# Shaping an antibody against a DUF3310 protein

A phenylalanine projects from a helix of the target, a DUF3310 domain-containing protein from Bacillales, and loops from both chains of the starting antibody Fv meet around its ring. Lysines, arginines and glutamates fill much of the nearby surface. Every structure and outcome here is a prediction from a modeled interface, not a measurement.

Target sequence, possibly one domain of the protein: MSNDNVQHPSHYTHGKYETIDVIEDITSGYDDGFTAHCVGTAVKYLYRAPHKHESPLEDLRKAAKYVEFAINRETKRAEENGKGTV

Starting antibody: VH: EVQLVQSGAEVKKPGESLRISCKGSGYDFTDDNIEWVRQMPGKGLEWMGDITPELLFTTYSPSFQGHVTISADKSISTAYLQWSSLKASDTAMYYCARPNEDSLYTFEYWGQGTLVTVSS VL: DIVMTQTPLSLPVTPGEPASISCKSSQSLVSELDGKNELTWYLQKPGQSPQLLIYWASNRASGVPDRFSGSGSGTDFTLKISRVEAEDVGVYYCQNAKIPPVTFGQGTKLEIK

Modelled complex:
């Protein structure tokens, strides 16, 4: 059993590199570039929310909008492909 | 005052490389994405792609994927649009833009544009 | 991709008279999250960058005169200018701001006749 590479490796570095690595890992699972970008941007805002401003509300709102853009993109893609895969 | 200032007009030959810039001021450059928009002579607006300057994460319109590179250097508040090998069909005006705070795919601030002319 | 269709493509107007531009999207632009119509209008004056006029279908951007108004919902949107002035000449674009990728209408060229 390795130290940090056990089956639950959510322990990334302590800082910006860890956030970048997490975003890259999450977004690499999407096969659509627009969806991946919206998700990555949403994660950025979630990471910033407790630290950037007096209140997390604005960054949380932005994160929610980018998740919605990702949903909108995936819904559009599913409609275009849904004929073949009900 | 939020401003996006782009590099000057370029006259190039087919096959040459080019990098144009967009410098943001009056706000924290990492707060928002930077969008790139092409306008071919006499034509409408086409979204090319964008970048998250804090994370350097990019997205491209399918029409531009593999044909241009978007990058940024947040230490100098600058985004870039780059071609490794220009074509005559790349002749156009190129704008950078930044989102509105409320509607995040609405572009409130625009650079002045960079005219790129590619001819032999 | 969402197709944005503007009519008319050319709009000659006498100064002081009203003008109206239609924009139709191939799909609803209503946000299911907050109910906003993610439809944006820009003006590009001759030789200038696009400038934001209206977002969320009807919200005027800062500094935009109140003679400009936007309306509509879903797939059908209208930009109105109550009294056209000489400075209003240029090309008007509508834009899908809901569904990536961002797409624009073809543009409506407003001219003084």
């Amino acid at each position: 059993m390795s130290n940090d590479n056990v089956q639950h490796p959510s322990h990334y570095t302590h800082g910006k590199y860890e956030t970048i690595d997490v975003i890259e890992d999450i977004t690499s699972g999407y096969d659509d570039g627009f969806t991946a970008h919206c998700v990555g941007t949403a994660v950025k805002y979630l990471y910033r929310a407790p630290h950037k401003h007096e209140s997390p509300l604005e960054d949380l709102r932005k994160a929610a909008k980018y998740v919605e853009f990702a949903i909108n993109r995936e819904t559009k893609r599913a409609e275009e492909n849904g004929k073949g895969t009900v | 005052e939020v401003q996006l200032v782009q590099s000057g007009a370029e006259v190039k030959k087919p096959g040459e490389s080019l990098r144009i810039s967009c410098k943001g001021s009056g706000y924290d450059f990492t707060d928002d994405n930077i969008e790139w928009v092409r306008q071919m002579p006499g034509k409408g607006l086409e979204w090319m792609g964008d970048i998250t300057p804090e994370l350097l994460f990019t997205t491209y319109s399918p029409s531009f994927q593999g044909h241009v590179t978007i990058s940024a250097d947040k230490s100098i508040s600058t985004a870039y649009l780059q071609w490794s090998s220009l074509k005559a069909s790349d002749t156009a005006m190129y704008y950078c833009a930044r989102p509105n705070e409320d509607s995040l795919y609405t572009f409130e601030y625009w650079g002045q544009g960079t005219l790129v002319t590619v001819s032999s | 991709d969402i197709v944005m269709t503007q009519t008319p493509l050319s709009l000659p107007v006498t100064p002081g008279e009203p003008a109206s531009i239609s924009c139709k999207s191939s799909q609803s632009l209503v946000s299911e999250l907050d109910g906003k119509n993610e439809l944006t209008w820009y003006l590009q004056k001759p030789g200038q960058s696009p400038q934001l006029l209206i977002y969320w279908a009807s919200n005027r951007a800062s500094g935009v005169p109140d003679r400009f108004s936007g309306s509509g919902s879903g797939t059908d949107f209208t930009l109105k200018i109550s009294r056209v002035e000489a400075e209003d000449v240029g090309v008007y674009y509508c834009q899908n701001a809901k569904i990536p990728p961002v797409t624009f209408g073809q543009g409506t060229k407003l001219e003084i006749k």

Antibody residues carry the prefix VH or VL, and all others belong to the target. Numbering is sequential along each chain. Each round makes its swaps in the baseline, the best design so far, and is compared with it.

## Round 1

What happens with VH T52A in CDR-H2 and VL S31G in CDR-L1?

Result: The pair is predicted to be harmful, so the starting design stays. In it, VH T52 hydrogen-bonds to target T41 and VL S31 to target E68. The variant cannot be placed reliably, leaving its contacts unknown. Trimming both side chains may remove too much support, but neither swap can be blamed alone.

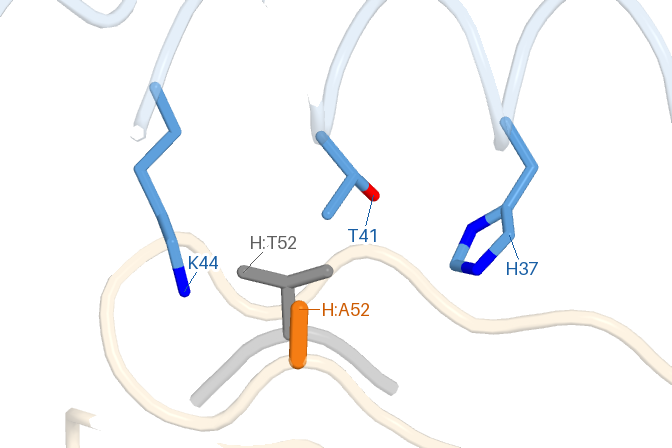
VH T52A, with the old side chain in gray, the new one in orange, and target H37, T41 and K44 in blue. In every panel, a dashed line is a polar contact in that particular model; the description keeps to bonds found in a majority of the models.

## Round 2

How does the design respond to VH F57D in CDR-H2 and VH D102E in CDR-H3?

Result: These swaps are predicted to be harmful and are dropped. The VH F57 ring rests against target T27, A36 and H37, whereas aspartate keeps only H37, adding a hydrogen bond there. VH E102 loses the backbone hydrogen bond with target R61. A small, charged group is plausibly a poor substitute for a broad aromatic surface.

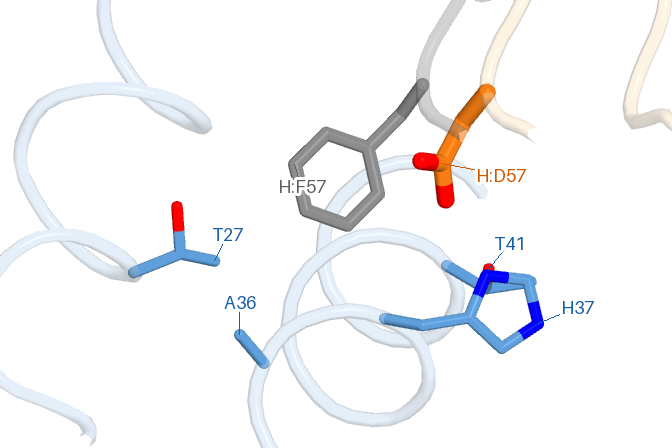
VH F57D beside target T27, A36, H37 and T41.

## Round 3

What does VL L33M do in CDR-L1?

Result: It is predicted to be harmless but brings no gain, so leucine stays. Leucine lies against target A64, K65 and E68 and has a backbone hydrogen bond with E68. Methionine keeps only the packing with A64 and E68, which suggests some latitude in the hydrophobic group here.

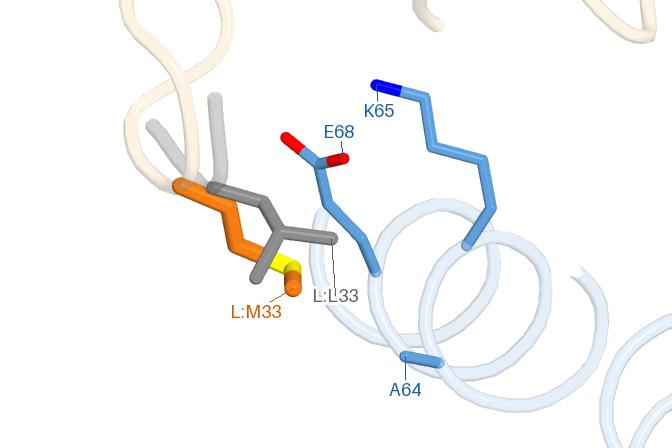
VL L33M with target A64, K65 and E68.

## Round 4

What follows from combining VH T52V with VL K98Y in CDR-L3?

Result: The combination is predicted to be helpful, and both swaps enter the baseline. Valine keeps threonine's branched shape but gives up the hydrogen bond to target T41, only grazing H37, T41 and K44. VL Y98 retains lysine's packing and backbone hydrogen bond with target N72, and adds packing and a hydrogen bond with E68. That wider contact may explain the gain, though neither swap is tested alone.

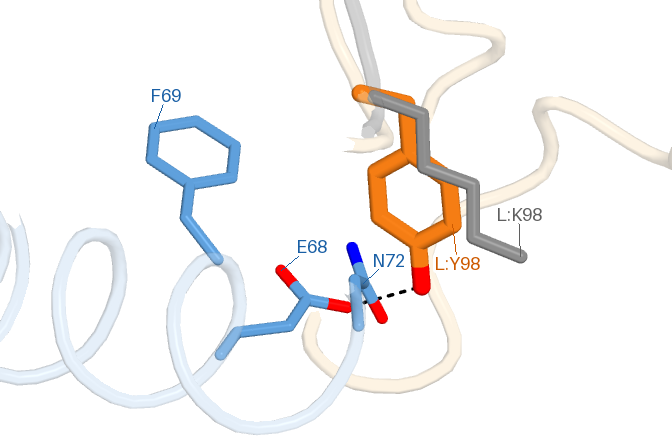
VL K98Y near target E68, F69 and N72.

## Round 5

How does VL D34Q in CDR-L1 fare?

Result: This swap is predicted to be very harmful, and aspartate stays. VL D34 forms a salt bridge with target K65, while neutral glutamine instead lies against E68 and makes a backbone hydrogen bond with it. Several VH contacts also rearrange. Losing a negative partner for K65 is the likeliest cause.

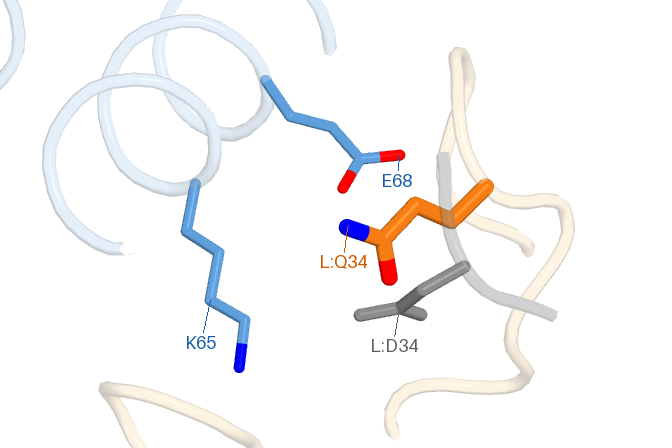
VL D34Q with target K65 and E68.

## Round 6

What comes of VH D102Y together with VL E38D in CDR-L1?

Result: Together they are predicted to be helpful, and both are carried forward. VH Y102 loses the backbone hydrogen bond with target R61 and finds no lasting partner, while the shorter VL D38 keeps the salt bridge to K65. Elsewhere, VH D32 gains a salt bridge to target K62, VH N33 a hydrogen bond to Y66, and VH V52 packing against T41. The swapped residues' own contacts do not explain the gain, which may come from how the neighboring loops settle.

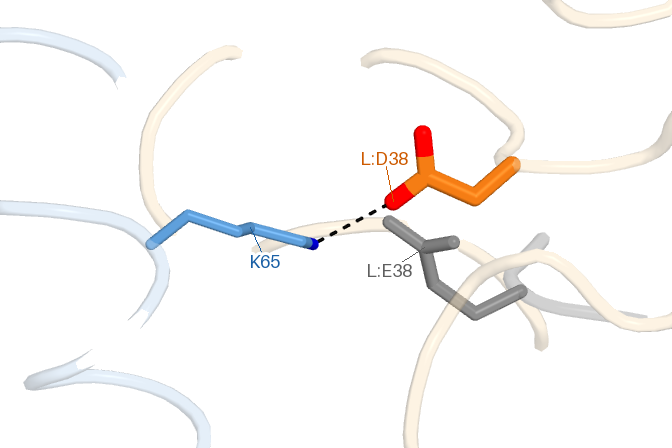
VL E38D beside target K65.

## Round 7

What is the effect of VH D31E in CDR-H1 and VH T58V in CDR-H2?

Result: The pair is predicted to be harmless, without advantage, and the baseline is unchanged. VH E31 keeps the salt bridge to target R48 but loses the one to K52. VH V58 merely brushes target H37, where threonine has a backbone hydrogen bond. A new salt bridge from VH D28 to target R48 may offset these losses.

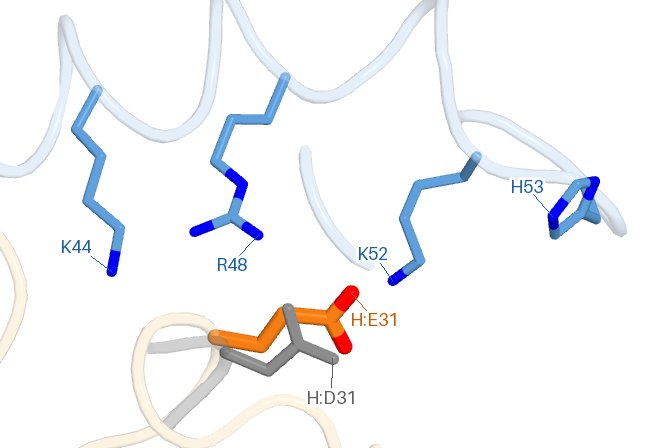
VH D31E among target K44, R48, K52 and H53.

## Round 8

Where do VL L33F and VL Y98Q lead?

Result: They are predicted to be strongly harmful, and neither is kept. VL F33 contacts target A64 and E68 but loses K65. VL Y98 lightly touches target K65, E68, F69 and N72, while glutamine grazes only K65 and F69. Methionine at VL 33 also loses K65, without penalty, so phenylalanine's rigid bulk or the missing tyrosine ring is a likelier cause.

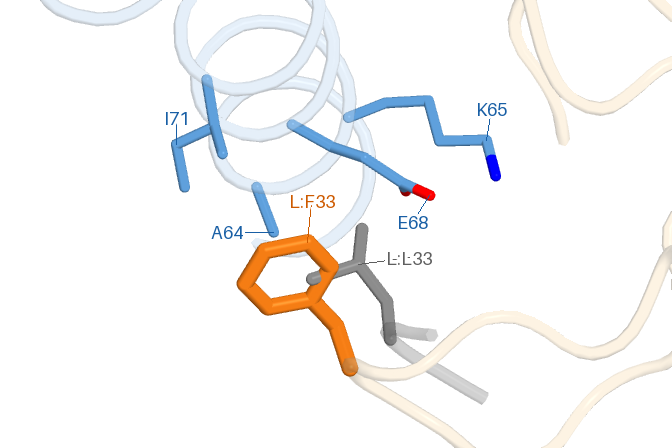
VL L33F with target A64, K65, E68 and I71.

## Round 9

How do VH E101D in CDR-H3 and VL Y98F compare with the baseline?

Result: The change is predicted to be harmful and is set aside. VH D101 remains near the like-charged target E58 but gains packing and a salt bridge with K62. VL F98 trades tyrosine's light contacts for packing and a backbone hydrogen bond with target N72, while VL I99 loses its contact with F69. These mostly favorable-looking contacts do not explain the decline.

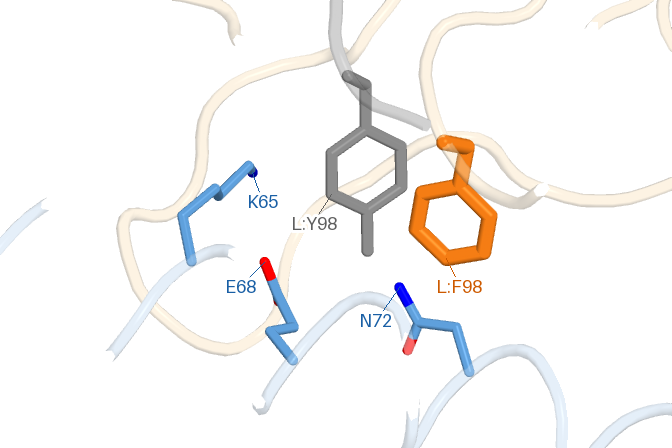
VL Y98F near target K65, E68 and N72.

## Round 10

What happens when VH T58A accompanies VL S31G?

Result: This pairing is predicted to be harmful, so the baseline holds. VH A58 loses the backbone hydrogen bond with target H37. VL G31 loses serine's hydrogen bond to target E68, and VL L33 comes away from K65 and E68, although VL Y98 gains a hydrogen bond to E68. Both rounds containing VL S31G fare worse, hinting that serine steadies this loop, but neither isolates it.

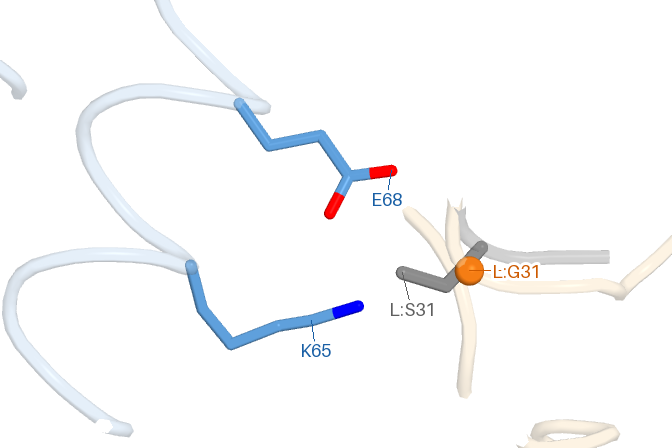
VL S31G beside target K65 and E68.

## Round 11

What do VH N33D in CDR-H1 and VH L104K in CDR-H3 do?

Result: The swaps are predicted to be harmful and are discarded. VH D33 preserves the hydrogen bond to target Y66. VH L104 nestles among target K62, K65, Y66 and F69, but lysine there contacts only the aromatic pair. A positive charge probably sits poorly beside the target's lysines, though the new aspartate may contribute too.

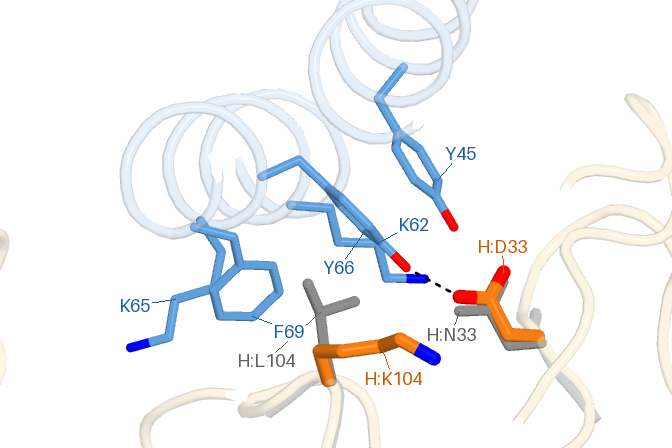
VH L104K and VH N33D with target Y45, K62, K65, Y66 and F69.

## Round 12

How does the design take VH D31S and VH L104W?

Result: They are predicted to be severely harmful, and the baseline stands. VH D31 normally forms salt bridges with target R48 and K52, and VH L104 fills the space beside Y66 and F69. No dependable arrangement emerges for the variant. Lost charge pairing, crowding by tryptophan, or both could be responsible.

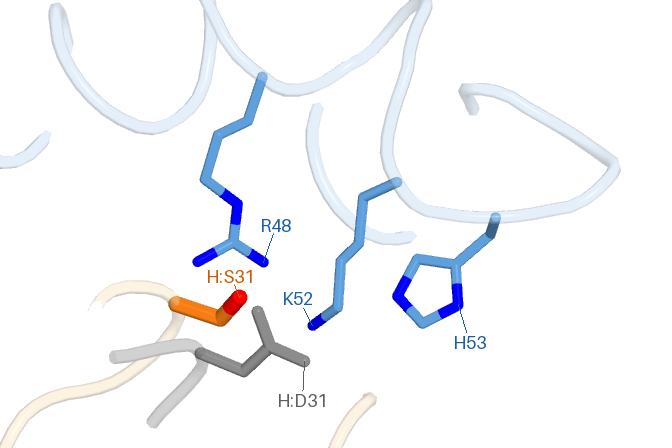
VH D31S near target R48, K52 and H53.

## Round 13

What changes with VH D28F in CDR-H1 and VL Y98W?

Result: Predicted to be harmless but no better, the pair is not adopted. VH F28 gives up aspartate's packing and salt bridge with target K52. VL W98 presses against target E68 and hydrogen-bonds to it, where tyrosine's touch is light. The effects may cancel, or both may be small.

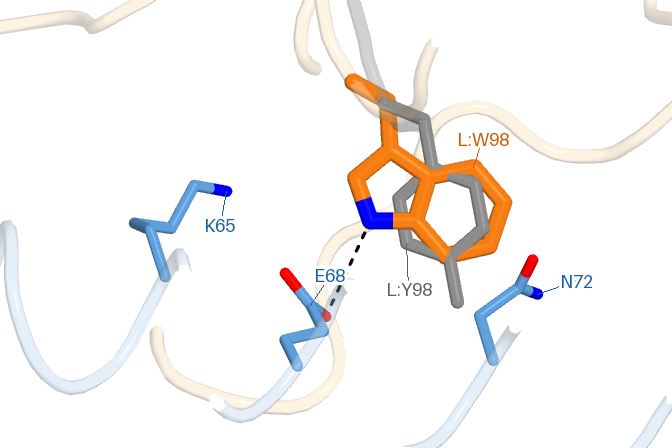
VL Y98W with target K65, E68 and N72.

## Round 14

What does VH Y105W in CDR-H3 bring?

Result: It is predicted to be harmful, so tyrosine remains. Tryptophan keeps the contact with target F69 and also reaches H37, but the antibody shifts. Some contacts form, including VH W47 against target F34, while the salt bridge from VH D32 to K62 and the backbone hydrogen bond from VH T30 to K44 disappear. The larger ring seems to fit only by displacing its surroundings.

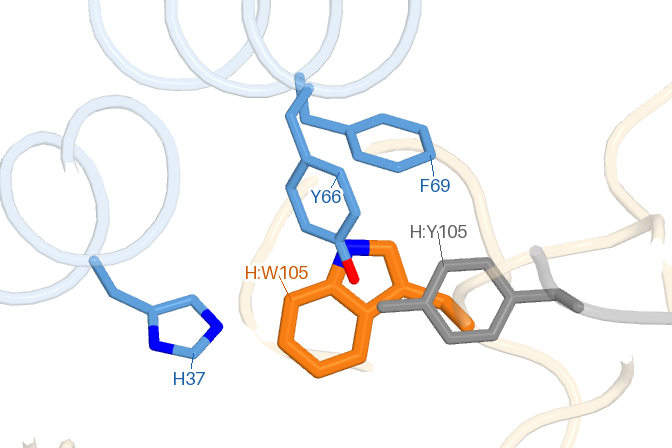
VH Y105W among target H37, Y66 and F69.

## Round 15

How do VL S31K and the CDR-L3 swap VL P100M turn out?

Result: This pair is predicted to be very harmful and is left behind. VL K31 replaces serine's hydrogen bond to target E68 with packing and a salt bridge. VL P100 rests on target F34 and F69, whereas methionine keeps F34, leaves F69 for H37 and makes a backbone hydrogen bond with R73. The antibody moves, and VH F57 and VH T58 lose their hold on H37. That disturbance may outweigh the new salt bridge.

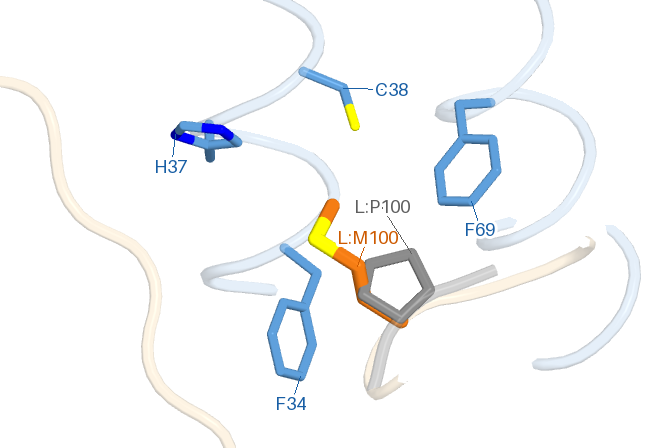
VL P100M, with the old binder laid onto the new pose, beside target F34, H37, C38 and F69.

## Round 16

What is the effect of VL L33V?

Result: The swap is predicted to be helpful and joins the baseline. Valine covers target A64, K65 and E68, just as leucine does. VL Y98 gains a backbone hydrogen bond with target K65 and packing against E68, while a few other contacts lapse, including the salt bridge from VH D28 to K52. The compact side chain may let the VL loops sit more snugly on this helix.

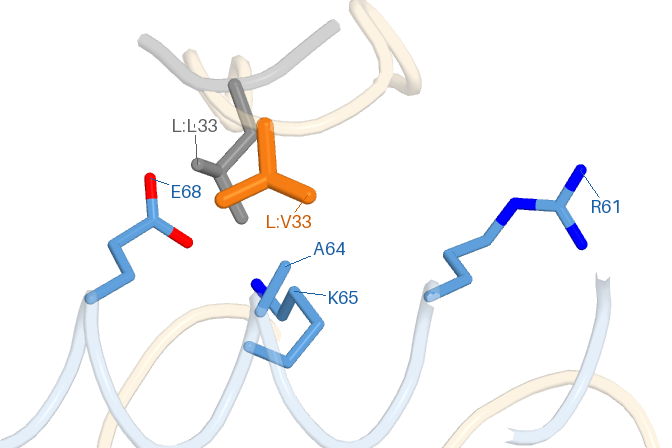
VL L33V with target R61, A64, K65 and E68.

## Round 17

What follows from VH L56G in CDR-H2 and VH E101D?

Result: They are predicted to be harmless, with no benefit, and are not retained. Neither leucine nor glycine at VH 56 has a stable target contact. VH D101 loses glutamate's backbone hydrogen bond with target K62 and still lies near E58, so shortening the acid appears to leave that repulsion unresolved.

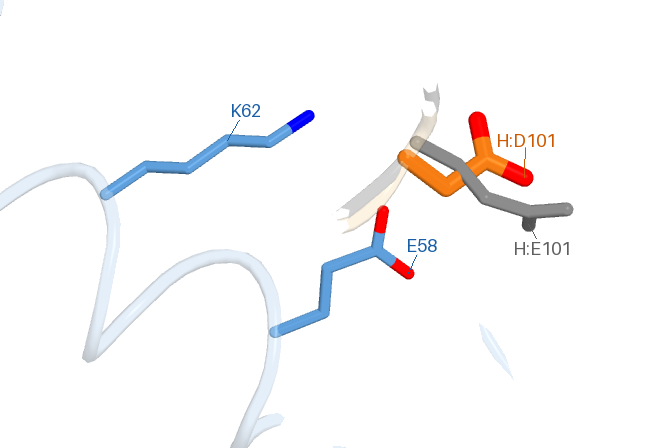
VH E101D beside target E58 and K62.

## The best design

The baseline from round 16 is the best overall and is predicted to bind far better than the start. It carries VH T52V, VH D102Y, VL L33V, VL E38D and VL K98Y. In its confidently modeled interface, VH Y102 rests against target E58.

Final antibody: VH: EVQLVQSGAEVKKPGESLRISCKGSGYDFTDDNIEWVRQMPGKGLEWMGDIVPELLFTTYSPSFQGHVTISADKSISTAYLQWSSLKASDTAMYYCARPNEYSLYTFEYWGQGTLVTVSS VL: DIVMTQTPLSLPVTPGEPASISCKSSQSLVSEVDGKNDLTWYLQKPGQSPQLLIYWASNRASGVPDRFSGSGSGTDFTLKISRVEAEDVGVYYCQNAYIPPVTFGQGTKLEIK

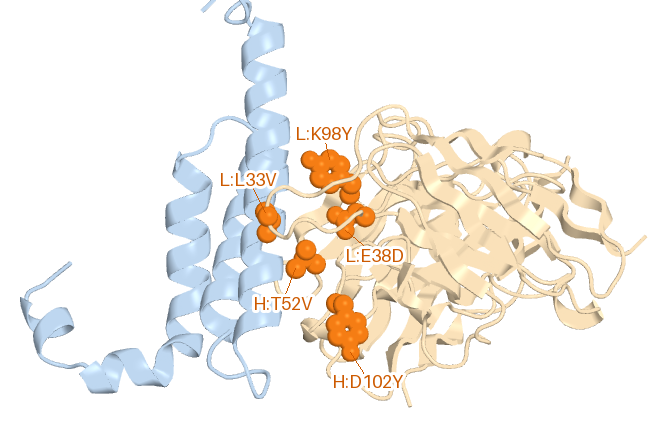
The whole final complex, with the target in pale blue, the antibody in pale orange, and side chains that differ from the start as orange spheres.

## What does this target want from a binder?

The predictions favor closely fitted, largely hydrophobic side chains around target F69 and F34: leucine at VH 104, tyrosine at VH 105 and proline at VL 100. Beside target H37 and T41, they favor an aromatic ring at VH 57 and a small branched residue at VH 52.

Along target A64, K65 and E68, the favored set is serine at VL 31, compact valine at VL 33, acids at VL 34 and VL 38, and a hydrogen-bonding aromatic at VL 98. The acid at VL 34 appears important, although its salt bridge is not among the final model's contacts. Target R48 and K52 are best met by an acid at VH 31.

Single swaps argue against glutamine at VL 34 and tryptophan at VH 105. Less directly, paired swaps argue against charge or extra bulk at VH 104, aspartate at VH 57, glycine at VL 31 and methionine at VL 100. Overall, the predictions favor keeping both chains seated over adding a contact that shifts the antibody.